Nanobody mutations against a Crp/Fnr family regulator

The target is a Crp/Fnr family transcriptional regulator from Pseudomonadota.

Target sequence: MKDWEKRMLAAARDLEEGERETVIGFAEYLGQRGEKEERPTPEPVDIPRPEKESVVKAIRRLSATYPMLDKAKMLDETSQLMAEHTLQGREADSVIDELETVFYRHYERNFGTAGEDGE

Starting nanobody, numbered sequentially along the chain: EVQLVESGGGLVQPGGSLRLSCAASGFTGTLLQKAWYRQAPGKGRELVAGIFLSGRTNYADSVKGRFTISRDNAKNTLYLQMNSLRPEDTAVYYCAAITFDPRRGGFYGHWGQGTLVTVSS

Computed backbone of the complex, before any changes:
Amino acid sequence: MKDWEKRMLAAARDLEEGERETVIGFAEYLGQRGEKEERPTPEPVDIPRPEKESVVKAIRRLSATYPMLDKAKMLDETSQLMAEHTLQGREADSVIDELETVFYRHYERNFGTAGEDGE
Amino acid sequence: EVQLVESGGGLVQPGGSLRLSCAASGFTGTLLQKAWYRQAPGKGRELVAGIFLSGRTNYADSVKGRFTISRDNAKNTLYLQMNSLRPEDTAVYYCAAITFDPRRGGFYGHWGQGTLVTVSS
């Protein structure tokens, strides 16, 4: 068993069942990709934005739209936008608009057309 | 459910220091972002300082250089060191957090009950 696996199990051992389910769910969210193909496609999945959705649902939709993105590297931005919505009262549509920009920017940065950027 | 309990508020003279603490308990989610907000009498709540899961921090311009946010992940405790306090820092200070809880459908915000800081001669 690898060192990080031993550390994960030791940290989880004293958690209650609901807490363990939360840790597992977060790990699954961070690791979310399309089902196992030979490799993930570099193109976003075409999932239409509903006319009405919650910020939580929008994050799930955008995570599914961009399965190739490393969600762990985006947590500061997504948690900040959630804080603006839930703690500071920013309207859902405005937050969702910005979330779409954040996901697209990360996609372009990591998978954008190299010819346009000269690399 | 997550409960956030602030402590360390009180009366202090201008130029003085206080250290606020916020203990988090009742984990039902991963704590992604923690922050301090404050509310002066007759005003809305404003962000004072935040710390992200990554460890990155941000501060309101009015407190930069005077306040320092920090955390102890082993104790699930958030701190705010407040130096060079001014009368305009008088407010109720609130601990806040964003959690990820897949049983509740994702991301959630939480508030503490607040601790009063009064800066006065």

All structures and effects on binding described here come from a computer model's assessment of the interface, and none has been measured.

Q: What happens when Thr30Ile is made in the nanobody's CDR1 loop?

A: Predicted binding stays about the same. Thr30 rests against the target's Phe26, and isoleucine keeps that contact while also reaching Thr22, one helical turn away. The more hydrophobic side chain touches more of the helix without a clear benefit. The starting design remains the parent sequence, meaning the best design so far, on which the next step is built and against which it is judged.

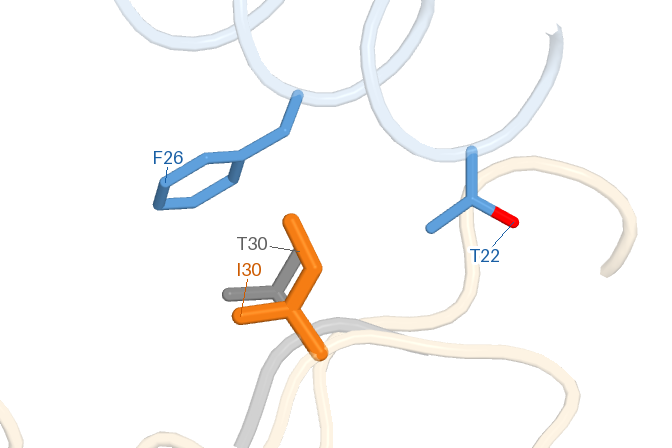
Thr30Ile, with the old side chain in gray, the new one in orange and target residues Thr22 and Phe26 in blue. Each close-up shows one of several predicted models, with close polar atoms joined by dashes; the text follows the consensus of the predictions, so the two can differ.

Q: How does Gly106Leu, in CDR3, affect the design?

A: It is predicted to impair binding and is dropped. Gly106 only grazes the target's Val56. The leucine variant cannot be placed reliably on the target, so its contacts are unknown. The loop may lack room for a side chain here, or it may need a backbone shape that glycine adopts more easily.

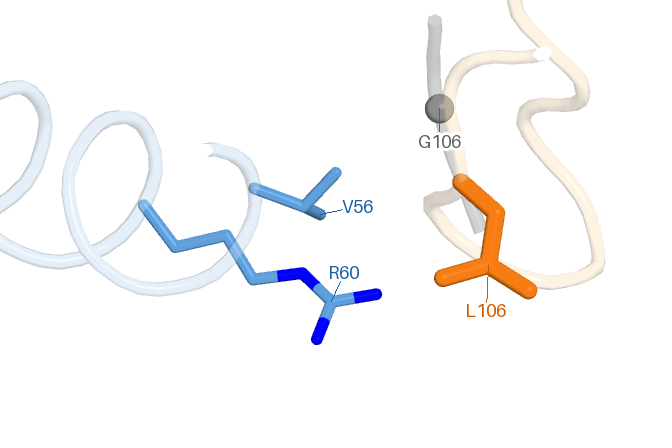
Gly106Leu beside target residues Val56 and Arg60.

Q: What does Gln33Tyr do in CDR1?

A: This variant comes out ahead in the prediction. Gln33 forms a hydrogen bond with the target's Gln80, whereas tyrosine lies against Ala83 on the same helix. Alanine's small side chain leaves space for a flat ring, and covering that nonpolar patch may be worth more than the lost hydrogen bond. Tyr33 joins the parent sequence.

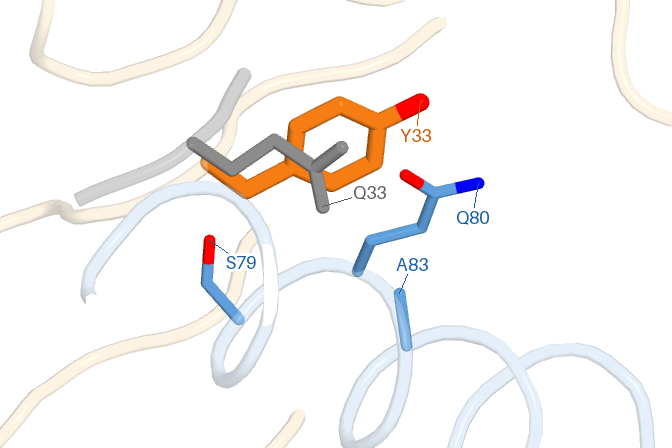
Gln33Tyr with target residues Ser79, Gln80 and Ala83.

Q: What follows from pairing Thr28Ser in CDR1 with Pro102Ile in CDR3?

A: The pair ranks about level with the parent sequence and is not kept. Neither residue at position 28 makes a lasting contact. Pro102 touches the target's Thr22 and Gly25, and isoleucine retains only Gly25, while the binder's Phe27 picks up Thr22. The loss and gain may offset each other, although this step cannot separate the two mutations.

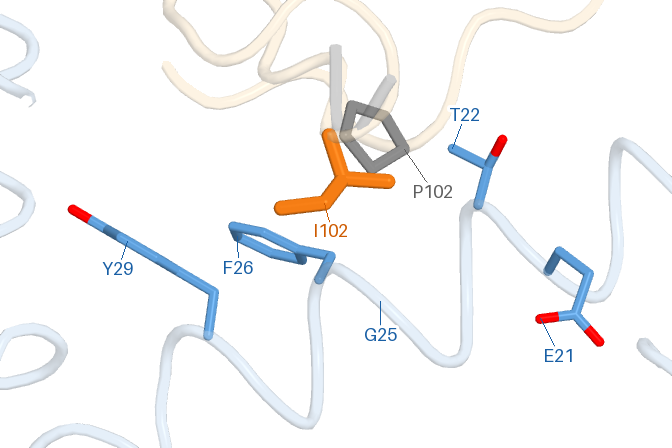
Pro102Ile among target residues Glu21, Thr22, Gly25, Phe26 and Tyr29.

Q: How does the design respond to Ser54Met in CDR2?

A: The mutation is predicted to weaken binding. The serine hydroxyl hydrogen-bonds to the target's Asp76, while methionine has no equivalent donor and finds no steady partner. New contacts appear elsewhere, from binder residues Phe27 and Asp101 to target Thr22 and from binder Phe52 to target Ser79, but they apparently do not compensate. Ser54 stays.

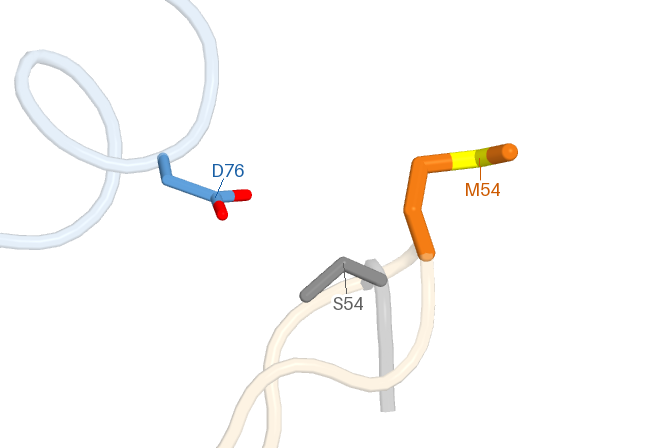
Ser54Met near the target's Asp76.

Q: What is the effect of Leu32Val in CDR1 together with Phe52Trp in CDR2?

A: The combination ranks far worse and is discarded. In the parent sequence, Leu32 meets the target's Phe26, and Phe52 lies across its Asp76 and Gln80. The variant yields no dependable model of the complex. Shortening one side chain could leave a gap and enlarging the other could crowd the helix, but either or both may be responsible.

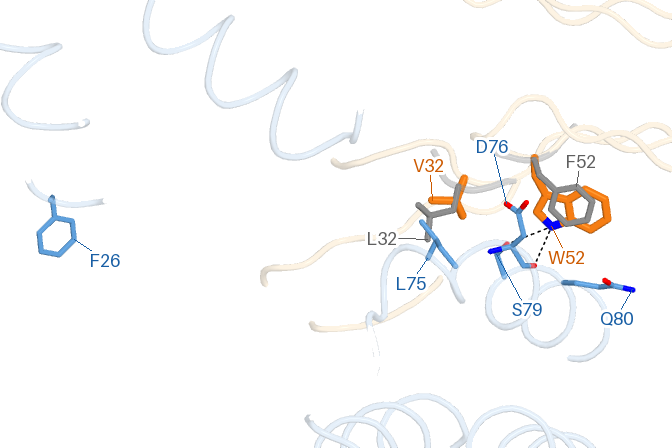
Leu32Val and Phe52Trp with target residues Phe26, Leu75, Asp76, Ser79 and Gln80.

Q: Back at position 54, how does Ser54Thr fare?

A: It comes out behind in the prediction, so serine is retained. Threonine preserves the hydrogen bond to the target's Asp76 and also presses against that residue, so the contacts do not explain the decline. Taken with the methionine result, this suggests that small size matters here as well as the ability to hydrogen-bond.

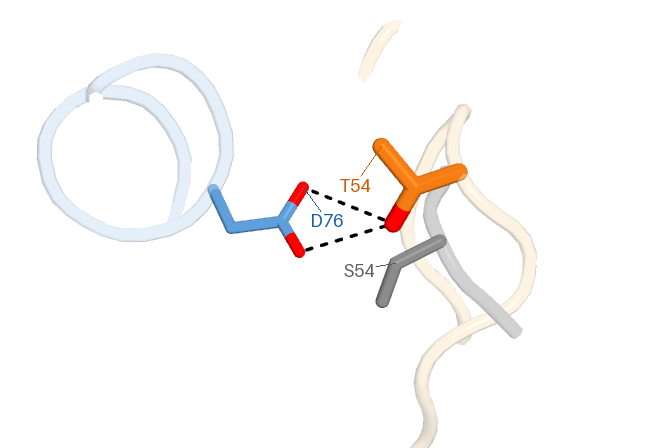
Ser54Thr next to the target's Asp76.

Q: What happens with Gly109Tyr in CDR3?

A: It is predicted to destabilize the complex greatly, and glycine stays. Gly109 sits just within reach of the target's Thr86 and Leu87. With tyrosine, the model settles on no trustworthy arrangement of the two proteins. A side chain here may obstruct the approaching helix or alter the shape of the loop.

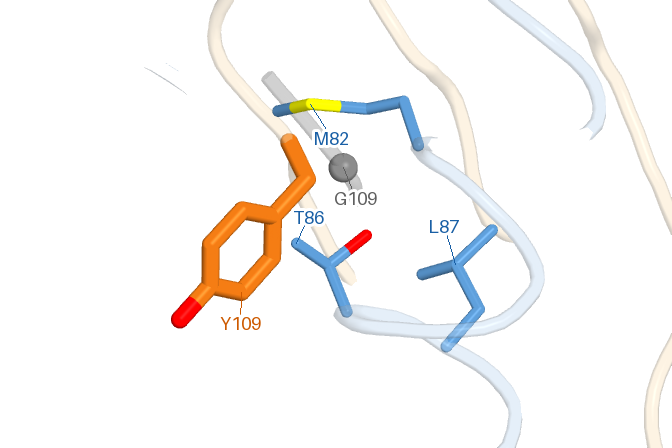
Gly109Tyr with target residues Met82, Thr86 and Leu87.

Q: How does Ile98Glu, also in CDR3, compare with the parent sequence?

A: It falls far behind in the prediction and is rejected. Ile98 nestles against the target's Met82, Ala83 and Leu87, a nonpolar helix face. The glutamate variant's placement is too uncertain to show contacts. A likely explanation is the cost of taking a charged group out of water and setting it against that surface.

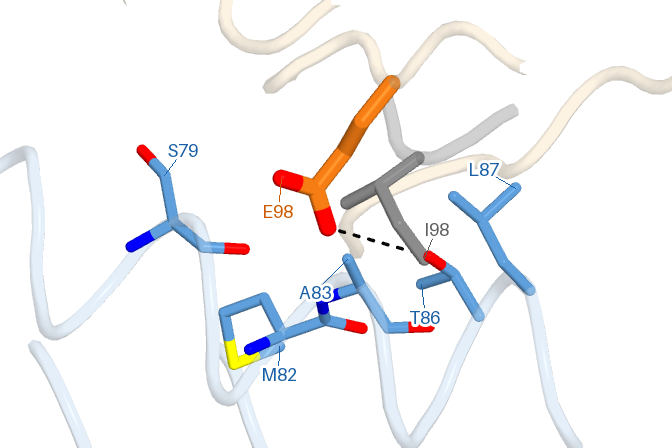
Ile98Glu with target residues Ser79, Met82, Ala83, Thr86 and Leu87.

Q: What does Ile98Leu do at the same position?

A: Leucine is predicted to improve binding. It keeps the target's Met82 and Ala83, gives up Leu87, and adds Ser79 and Thr86. The binder's Phe52 also gains contact with Ser79. Leucine is the same size as isoleucine but branches farther from the backbone, so the benefit probably lies in how it fits the helix. Leu98 enters the parent sequence alongside Tyr33.

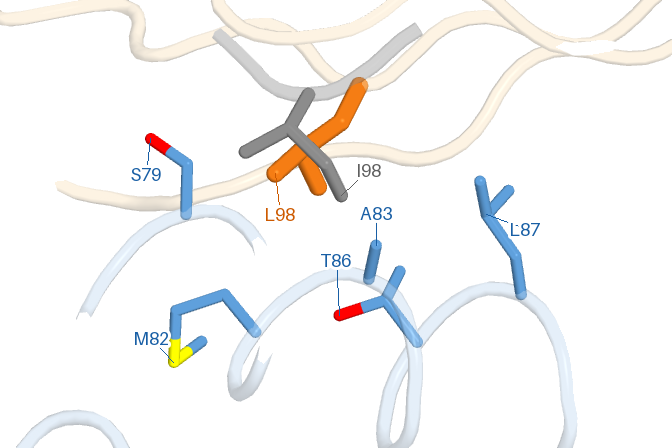
Ile98Leu beside target residues Ser79, Met82, Ala83, Thr86 and Leu87.

Q: What results from combining Thr30Ile in CDR1 with Phe107Tyr in CDR3?

A: Together they are predicted to strengthen binding, and both are carried forward. Thr30 has no stable contact in the parent sequence at this stage, whereas isoleucine reaches the target's Thr22 and Phe26. Tyr107 keeps phenylalanine's contacts with target Ile59 and Met82 and adds Val56.

Elsewhere, binder Pro102 meets target Phe26, and the backbone of binder Arg104 hydrogen-bonds to target Arg60. Broader packing may explain the gain. Thr30Ile alone is neutral in the starting design, but the background has since changed, so neither mutation can take sole credit.

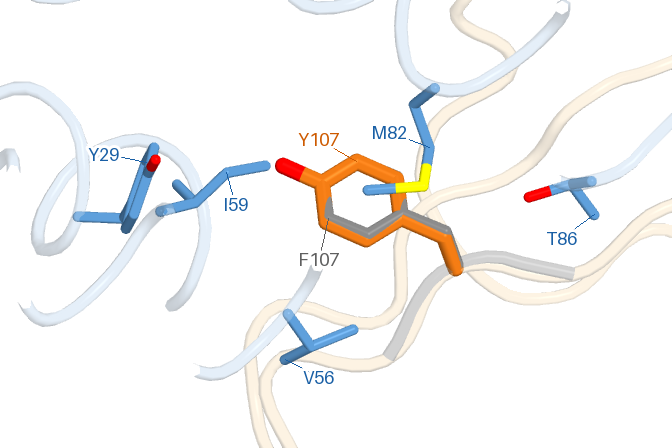
Phe107Tyr, with the old binder laid onto the new pose, near target residues Tyr29, Val56, Ile59, Met82 and Thr86.

Q: How does the design fare with Ile30Thr in CDR1 and Ser54Asn in CDR2?

A: It ranks far worse, and neither mutation is kept. Threonine loses isoleucine's contacts with the target's Thr22 and Phe26. Binder Pro102 loses the same two partners, and the bond from binder Arg104 to target Arg60 disappears. Asn54, like serine, hydrogen-bonds to target Asp76. The lost packing is a plausible cause, but asparagine may contribute, since the other larger residues tried at position 54 also rank worse.

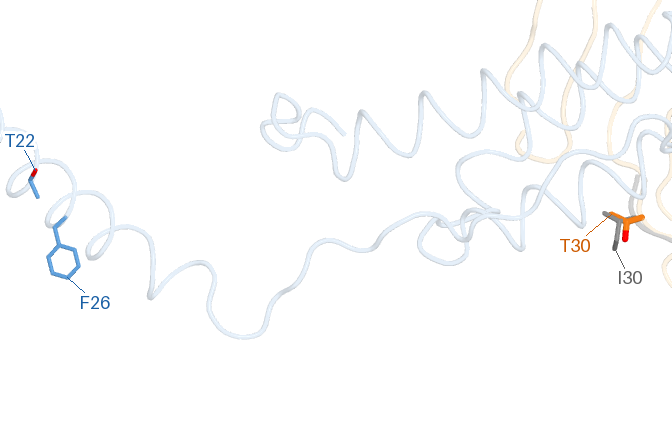
Ile30Thr with target residues Thr22 and Phe26.

Q: What is the effect of Tyr33Ala in CDR1?

A: The mutation is predicted to impair binding severely, so Tyr33 stays. Alanine makes no lasting contact where the ring rests on the target's Ala83, and binder Arg104 again loses its bond to target Arg60. Tyrosine outranks both glutamine and alanine, which supports the idea that a large ring fills this space well.

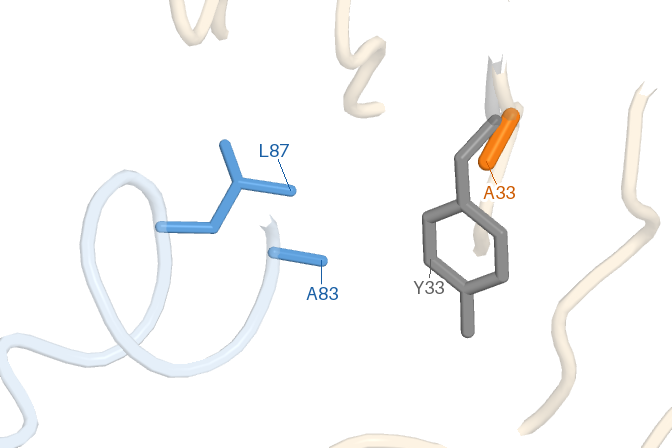
Tyr33Ala beside target residues Ala83 and Leu87.

Q: What happens when CDR3 carries Leu98Thr?

A: The prediction is essentially unchanged, and the parent sequence keeps leucine. Threonine still touches the target's Met82, Ala83 and Thr86, losing Ser79 but forming a hydrogen bond to Thr86. Binder residues Leu32, Pro102 and Arg104 lose their respective contacts with target Leu75, Phe26 and Arg60. The new bond may offset these losses, suggesting that an uncharged polar group is acceptable here when it has a partner.

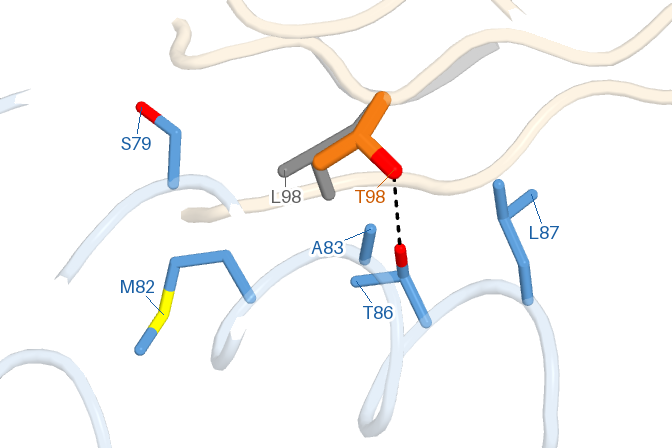
Leu98Thr among target residues Ser79, Met82, Ala83, Thr86 and Leu87.

Q: How do Arg56Tyr in CDR2 and Gly109Asp in CDR3 act together?

A: They are predicted to weaken binding greatly and are set aside. The binder's Arg56 forms a salt bridge with target Asp76, which tyrosine merely brushes. Asp109, like glycine, only skims target Thr86 and Leu87, but it brings a charge to a largely nonpolar area.

Binder Ala96 loses contact with Leu87 as Tyr33 gains it, and binder Arg104 loses its bond to target Arg60. The missing salt bridge, the replacement of glycine or both could account for the result.

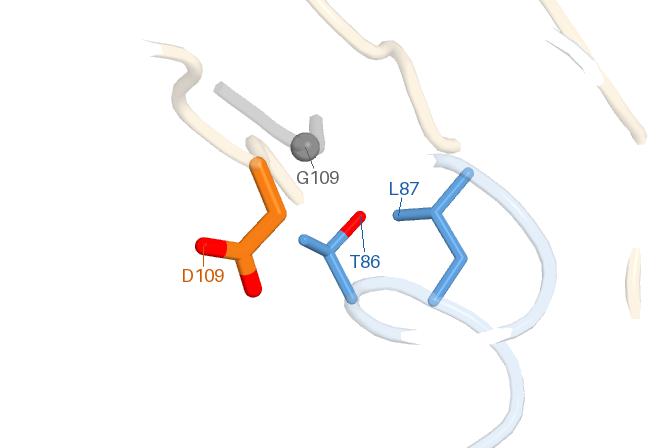
Gly109Asp near target residues Thr86 and Leu87.

Q: What do Leu31Pro and Lys34Met, both in CDR1, do to the design?

A: They leave predicted binding about where it is and are not adopted. Neither position engages the target consistently, before or after mutation. That may be why the design tolerates both a backbone-restricting proline and the removal of a charge, even so close to residues that do make contact.

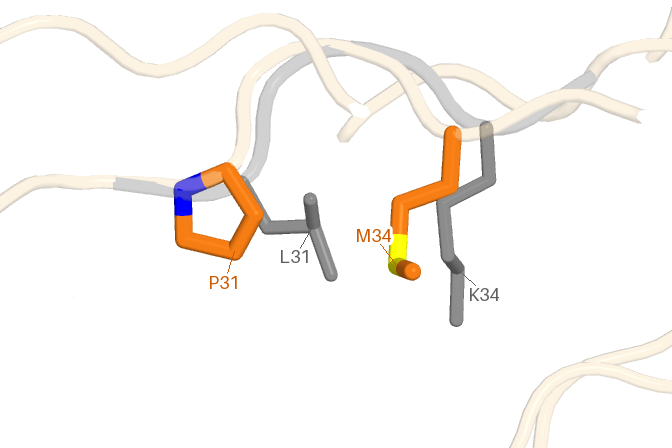
Leu31Pro and Lys34Met, with no target residue close enough to be drawn.

Q: What follows from Gly29Phe in CDR1 combined with Tyr107Phe in CDR3?

A: This variant comes out far behind in the prediction and is dropped. Position 29 makes only glancing contact with the target's Thr22 in either form. Phe107 holds on to target Ile59 and Met82 but loses Val56, and binder Pro102 loses target Phe26.

The backbone bond to target Arg60 passes from binder Arg104 to Gly105, and the backbone of binder Thr28 gains one to target Thr22. These shifts suggest that both loops rearrange, but they do not show which mutation costs more.

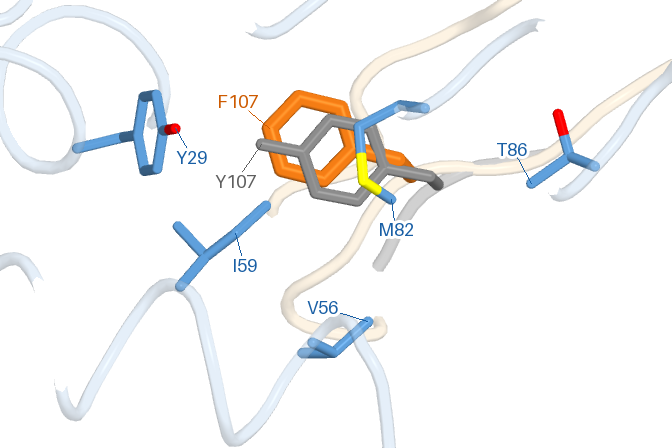
Tyr107Phe with target residues Tyr29, Val56, Ile59, Met82 and Thr86.

Q: How does Tyr107Leu, in CDR3, fare on its own?

A: It ranks about the same, and tyrosine is retained. Leucine keeps the target's Val56 and Met82 but not Ile59. Binder Leu32 shifts from target Leu75 to Met82, and binder Phe100 gains target Val56, while binder Leu98 and Arg104 lose target Ser79 and Arg60, respectively. An aromatic ring seems dispensable at position 107, perhaps because neighboring side chains help cover the hydrophobic patch.

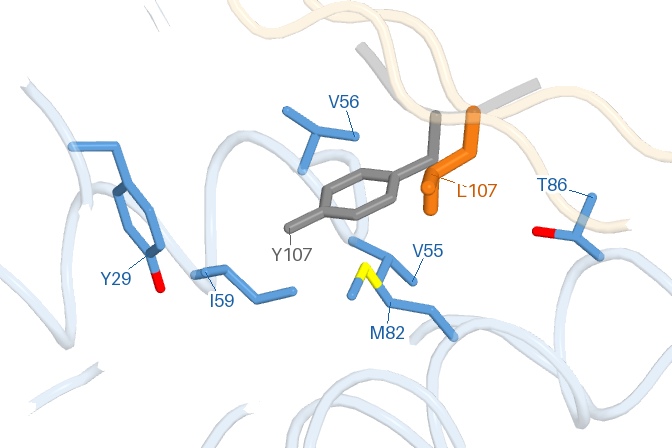
Tyr107Leu among target residues Tyr29, Val55, Val56, Ile59, Met82 and Thr86.

The best design of the series carries Thr30Ile, Gln33Tyr, Ile98Leu and Phe107Tyr. It ranks far better than the starting nanobody, and its interface is predicted with confidence.

Final sequence: EVQLVESGGGLVQPGGSLRLSCAASGFTGILLYKAWYRQAPGKGRELVAGIFLSGRTNYADSVKGRFTISRDNAKNTLYLQMNSLRPEDTAVYYCAALTFDPRRGGYYGHWGQGTLVTVSS

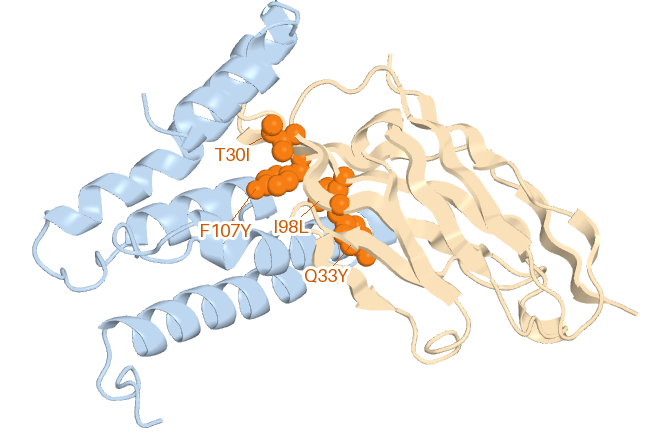
The whole final complex, with the target in pale blue, the binder in pale orange and the side chains that differ from the start as orange spheres.

The predictions favor a binder that covers this target's helices with well-fitted, largely nonpolar side chains. That means tyrosine at position 33 over target Ala83, and leucine at 98 against target Met82, Ala83 and Thr86, with threonine a comparable alternative. At 107, tyrosine and leucine serve about equally beside target Val56 and Met82. Ile30, against target Thr22 and Phe26, is favored in combination with Tyr107.

Around target Asp76, the preferred design has a small hydrogen-bond donor, Ser54, and a positive charge, Arg56, with Phe52 packed alongside. Binder Leu53, Phe100 and Pro102 gather around target Phe26, while binder Tyr37, Ala96 and Trp111 surround target Leu87, although no step tests these six individually.

The predictions argue against a negative charge at 98, alanine at 33, larger residues at 54, and replacing Gly106 or Gly109 with something bulky. They also favor overall fit above any single contact: the hydrogen bond to target Arg60 vanishes both in variants that rank far worse and in variants that hold level.